Interviewer: What surface of the target does the binder cover?

Designer: A patch of short strands, loops and the side of a helix on a CBS domain-containing protein from Desulfobacterales. The binder is a nanobody, numbered sequentially along its chain. All structures and binding outcomes here are computed predictions, not measurements.

Interviewer: The target sequence is: MTIYAKDVMSTDFETIHENAPIEDAIDRILNGKVRKTGHRNISLIALDDYGQLAGVISMYDVLYHLRPDFLNYNFGAEADAFMWTGQLKGLVAALKGQKVNQLMSQNVMGASIDDHIMVILDKMIKNKYRRLPILENKRPVGVIYISDVYHHIFTTLK

The starting nanobody is: EVQLVESGGGLVQAGGSLGLSCSASGLTFSDYYMGWYRQAPGKQREFVARIYTSGSTDYADTVKGRFTISRDNAKNTVYLQMNSLKPEDTAVYYCSSMGGRGELYWGQGTLVTVSS

In silico complex, binder last:
């Protein structure tokens, strides 16, 4: 029996245009669809004008950019050394003027709908991906989550 | 079955105006991003305008200030008002929609010819 990406992938993934206002992404992630496994979607596949994979935007990506830039580039900068009182409202407001492509993970590798499950697993492990877009002609047709790979392999091997 | 039907194309003099519309069926219209693209003979299809579900809009630089996209969710219709038309705006104009799972649909197109 041969197991391909199409046998494991979820098709209930959600997408957003890469130029959409970031508020659309924040709202979509907050209200994310509950998947068949019972887990809420916490990420969106970002698409270009032709419906092709442009990137992935997740809860992590949004929260990463909520933090002031100095925490990312100043050597030795620590969050506990900074006074945060009254700052959060302004940080959230600064996000409002941005678009998905400014916050999303770019250069995300997808995998083919016809790839063997072991090819998928190795790619996810080597790149530390918890989720991997599955493509047909550069267009997302599904998403594989590392938990779904685990579940599929070990229920099938019984 | 999703269908997008454009109308309003035709011949217009340079400097004139033309309104396009696109009627959508077979989808929950308010959940879709709507847009307009165009293709001149021998050229690649290019982006013109997009309207998001929030009502926010994007325009190609070549049409900013001259074209206005709008939508009427009650009528399942997206519009493109084209003002100050130039001969280089001559193209087949396509309505597009993009759904929450990346479903991308195209209309058949409507021809706009701008004569000098």

Where do they meet?

Designer: The binder's CDR3 backbone hydrogen-bonds to target T15. Its Y33, R50 and Y52 gather around target H17, while R50 and D58 form salt bridges with target D49 and K99. This is our first template, the best design so far, from which each variant is made.

Interviewer: A colleague expects Y52T with L104F to bind more poorly than the template. Is that so?

Designer: Yes, it is predicted to. Binder Y52, in CDR2, lies against target H17, N19, A20 and P21, and L104, in CDR3, against target Y50. The variant has no reliable placement. Threonine may be too short to replace the ring, but the two mutations can't be separated.

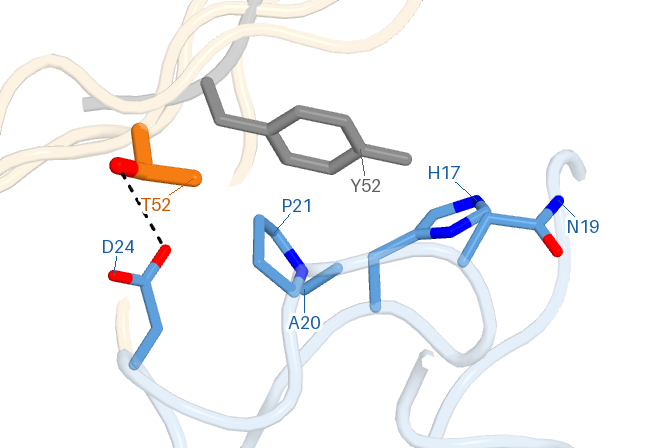
Y52T near target H17, N19, A20 and P21, with the old side chain gray, the new one orange and target residues blue. In every panel, a dashed line is a polar contact in that particular model; only those that persist from model to model count as bonds in the text.

Interviewer: Which way does binding move with Y33F?

Designer: Downward, in the prediction. Binder Y33, in CDR1, rests against target I16 and H17. Phenylalanine removes only the hydroxyl, yet the complex becomes uncertain. The starting contacts don't explain why.

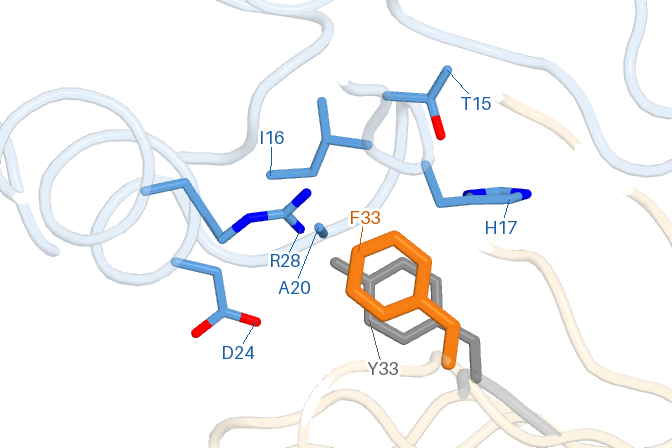
Y33F near target I16, H17 and D24.

Interviewer: Does Y33R with D58N strengthen or weaken the complex?

Designer: It is predicted to weaken it. The binder gives up the ring beside target I16 and H17, and the CDR2 charge that pairs with target K99. With no dependable pose, I can't apportion the effect.

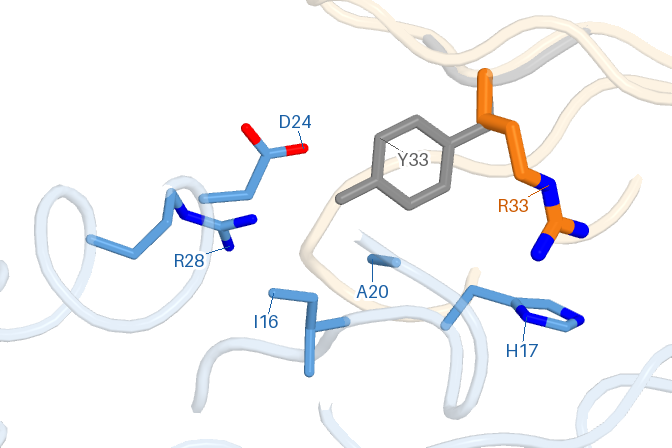
Y33R laid onto the template's pose, near target I16, H17 and D24.

Interviewer: Would my colleague be right to expect poorer binding from G100P?

Designer: No, predicted binding is far stronger, and this becomes the template. Position 100, in CDR3, keeps its backbone hydrogen bonds with target T15, although binder Y37 and R101 lose theirs to the backbone of target D49 and T11. The contacts don't account for the gain. Proline restricts the backbone, so it may hold the loop in a suitable shape.

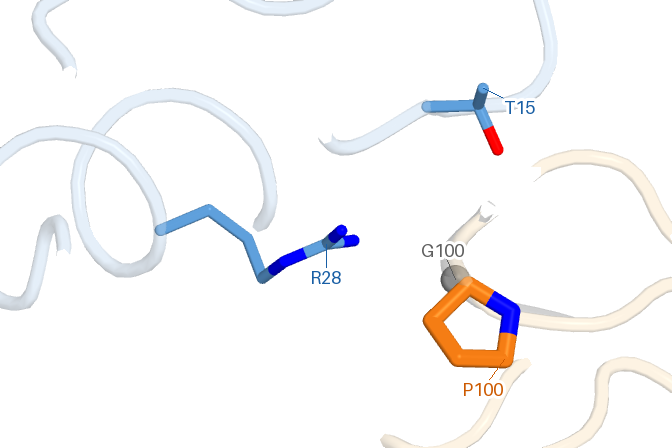
G100P near target T15 and R28.

Interviewer: In which direction do Y52E and M98R take binding?

Designer: Steeply downward, by prediction. Binder Y52 covers target N19 to P21, and M98, in CDR3, touches target H17 and L47. Both become charged, perhaps a poor match for these partly nonpolar surfaces, and no convincing pose emerges.

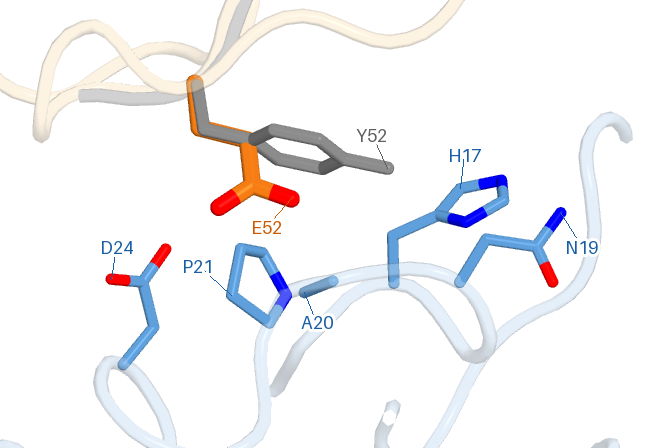
Y52E laid onto the template's pose, near target H17, N19, A20 and P21.

Interviewer: Is the complex stronger or weaker with D31E and G102N?

Designer: Stronger, as modelled, and both are carried forward. Binder position 31, in CDR1, has no consistent target contact either way. N102, in CDR3, keeps the backbone bond to target T15 and adds a hydrogen bond to the backbone of target P140. Binder Y33 also gains contact with target A20 and a bond to D24, and binder R101 bonds to target D12's backbone. The asparagine is a plausible contributor, but it isn't tested alone.

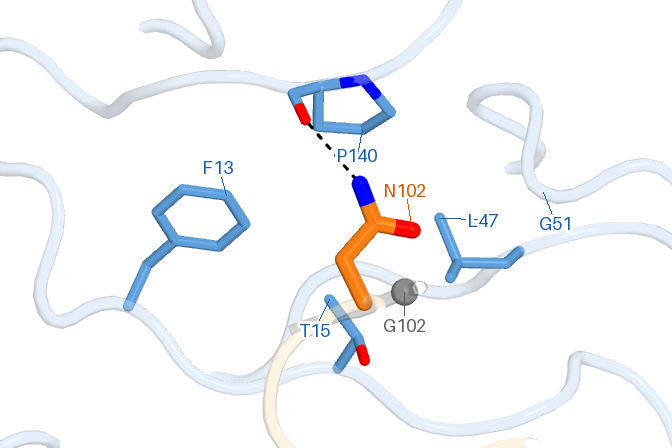
G102N near target F13, T15 and P140.

Interviewer: My colleague suspects Y33W binds more poorly. Do you agree?

Designer: Yes, predicted binding is far poorer, with no trustworthy placement. Tryptophan is bulkier and lacks the hydroxyl, so it may not fit where binder Y33 meets target I16, H17, A20 and D24.

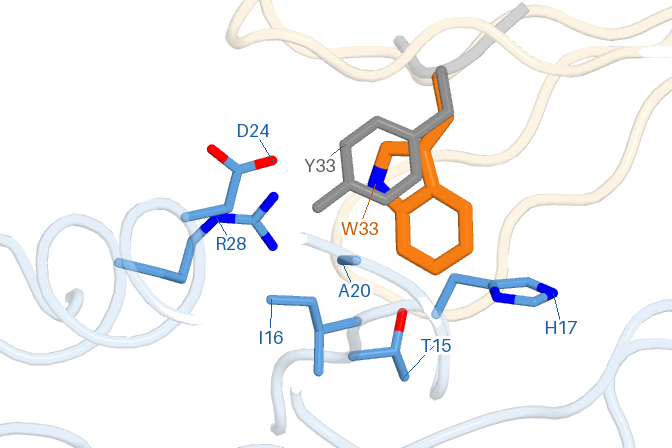
Y33W near target I16, H17, A20 and D24.

Interviewer: Up or down for T53Y with D58E?

Designer: Far down, in the prediction. In CDR2, T53 only grazes target D24, whereas Y53 lies against D24 and R28. E58 trades the salt bridge with target K99 for a hydrogen bond to N19, and binder S54 gains one to target D24. But binder Y33 loses its bond to D24, and P100 loses a backbone bond to target R28. The new contacts may compete with the old.

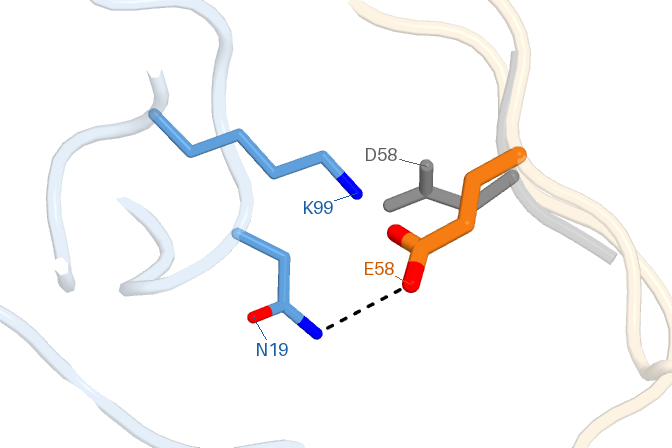
D58E near target N19 and K99.

Interviewer: Do Y33T, G99Y and R101I together strengthen or weaken the complex?

Designer: They are predicted to weaken it greatly. Binder T33 makes no lasting contact. In CDR3, Y99 retains glycine's backbone bond to target T15, but I101 cannot replace arginine's bonds to the backbone of target D12 and F13. Binder P100 and N102 each lose a bond to T15. A loosened CDR3 may outweigh new contacts at target D49 and A20.

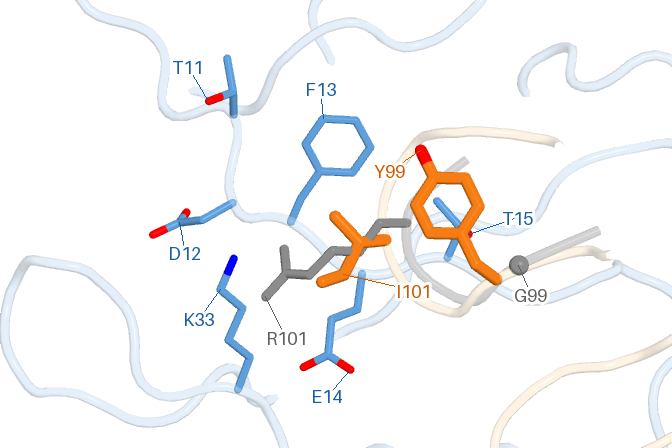
R101I and G99Y near target D12, F13 and T15.

Interviewer: Is my colleague right that Y33D, Y52L and N102I bind more poorly?

Designer: Yes, far more poorly by prediction, and the pose is unresolved. Both binder tyrosines near target H17 and A20 go, along with the asparagine that bonds to target P140. No single mutation can be blamed.

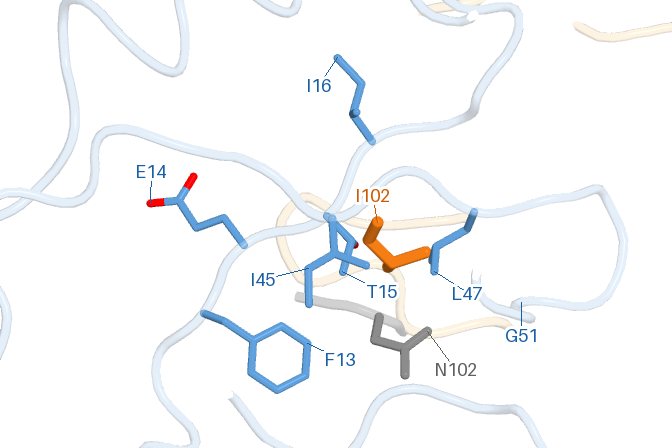
N102I laid onto the template's pose, near target F13, T15 and L47.

Interviewer: Where does binding go with Y52I, S56E and P100T?

Designer: Sharply downward, as computed. The binder loses its ring over target N19 to P21, gains a charge where S56 in CDR2 skims P21, and loses the proline beside target T15. The model can't place it reliably, so the cause stays open.

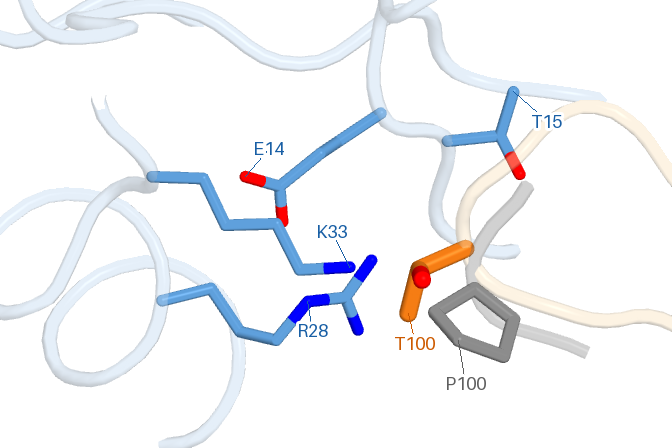
P100T near target E14, T15 and R28.

Interviewer: Does Y52E alone strengthen or weaken the complex?

Designer: It weakens the predicted complex greatly, leaving no credible pose. This isolates binder position 52. Tyrosine bonds to target N19's backbone and offers a broad face to A20 and P21. I infer that glutamate cannot supply that combination, and the same may hold for the threonine, leucine and isoleucine tried here.

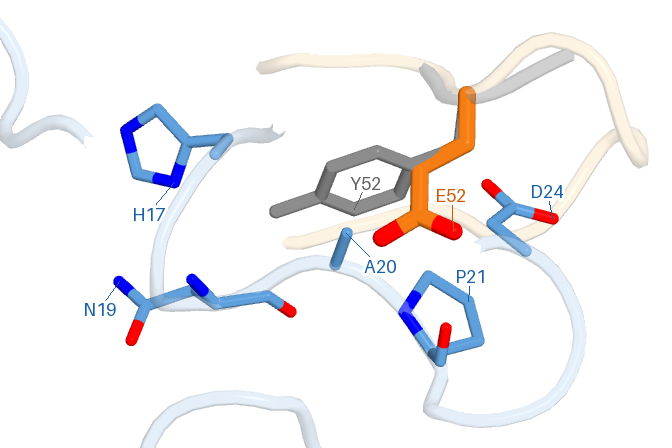
Y52E laid onto the template's pose, near target N19, A20 and P21.

Interviewer: My colleague expects poorer binding from Y33D, T53Y and D58E. What is your view?

Designer: No, predicted binding is far stronger, and all three enter the template. Binder Y53 lies against target D24 and R28 and now hydrogen-bonds to D27. Binder S54 bonds to target D24, and E58 to N19 in place of the K99 salt bridge. Binder P100 and R101 each lose a bond, to target T15 and D12.

T53Y with D58E fared badly while Y33 remained, so Y33D makes the difference in this setting. Yet D33 gives up the tyrosine's contacts and sits near target D24, a like charge. Perhaps a smaller residue lets Y53 settle against the helix.

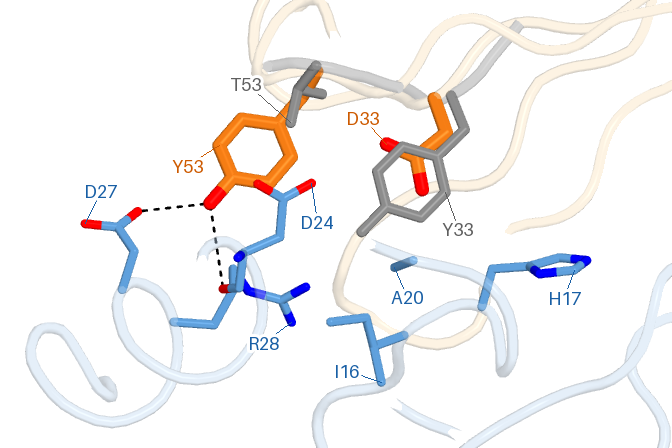
Y33D and T53Y near target D24, D27 and R28.

Interviewer: What direction does binding take with Y53T, P100R and N102G?

Designer: Downward, in the model. Binder T53 loses hold of the helix. R100 keeps backbone bonding with target T15 but brings a positive charge near target R28. G102 loses the bond to target P140 and the close fit against F13 and T15. Any of these could contribute.

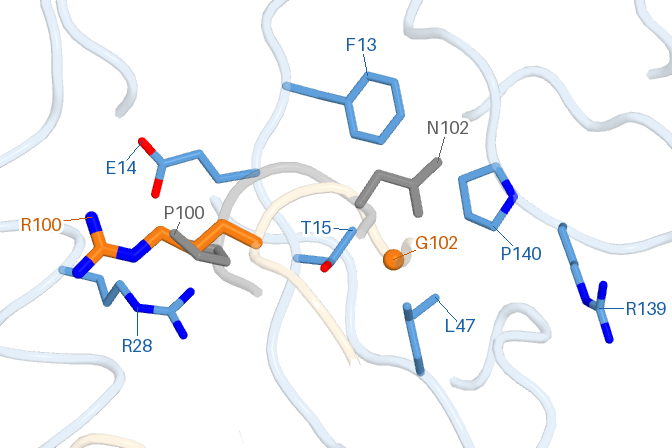
P100R and N102G near target T15, R28 and P140.

Interviewer: Does P100Y make the complex stronger or weaker?

Designer: Much weaker, by prediction. Binder Y100 touches target E14, R28 and K33 and keeps the backbone bond with T15. But the backbone bond to R28 goes, and binder N102 no longer nestles against T15. This again suggests that loop shape matters more here than extra contact.

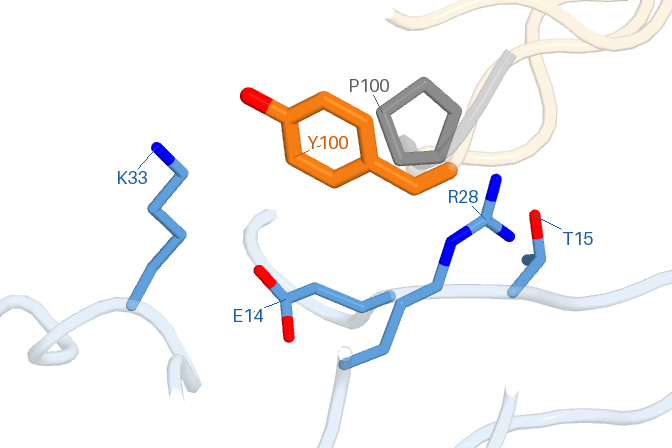
P100Y near target E14, T15, R28 and K33.

Interviewer: And S54Y with P100H: poorer, as my colleague thinks?

Designer: Yes, far poorer in predicted binding, with no settled pose. A bulky ring replaces the small CDR2 serine that bonds to target D24, and the proline beside target T15 and R28 goes too. Either could be responsible.

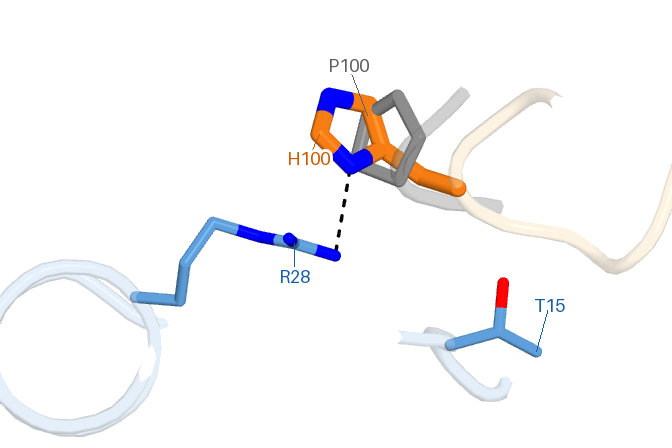
P100H near target T15 and R28.

Interviewer: Which design is best overall?

Designer: The one carrying D31E, Y33D, T53Y, D58E, G100P and G102N. It is predicted to bind far better than the start, with a confidently modelled interface.

Its sequence is: EVQLVESGGGLVQAGGSLGLSCSASGLTFSEYDMGWYRQAPGKQREFVARIYYSGSTEYADTVKGRFTISRDNAKNTVYLQMNSLKPEDTAVYYCSSMGPRNELYWGQGTLVTVSS

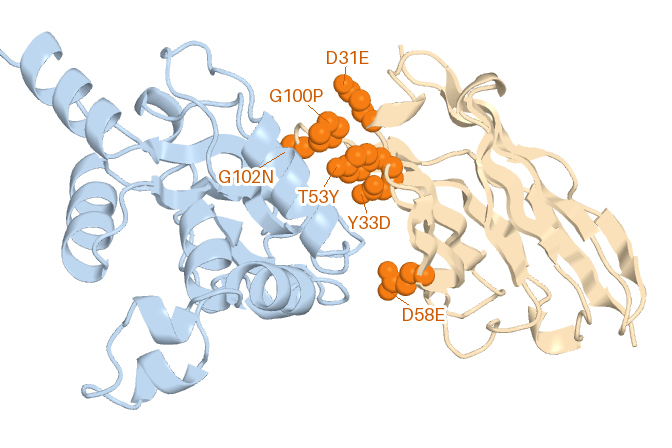
The final complex, with the target pale blue, the binder pale orange and side chains that differ from the start as orange spheres.

Interviewer: So what does this target want from a binder?

Designer: The predictions favor a CDR3 backbone bonded to target T15, with proline at binder 100 and, less certainly, asparagine at 102 reaching target P140. They favor tyrosine at 52 over target N19 to P21. On the helix, they favor tyrosine at 53 against target D24, D27 and R28, with a small hydrogen-bonding residue at 54 and glutamate at 58 reaching target N19, but only in the variant that also has aspartate at 33. Binder R50 and M98 stay around target H17, and R50 pairs with D49.

They disfavor replacing Y52, putting bulky residues at 100, and changing position 33 on its own to another aromatic. Positions 33, 53 and 58 are best judged together.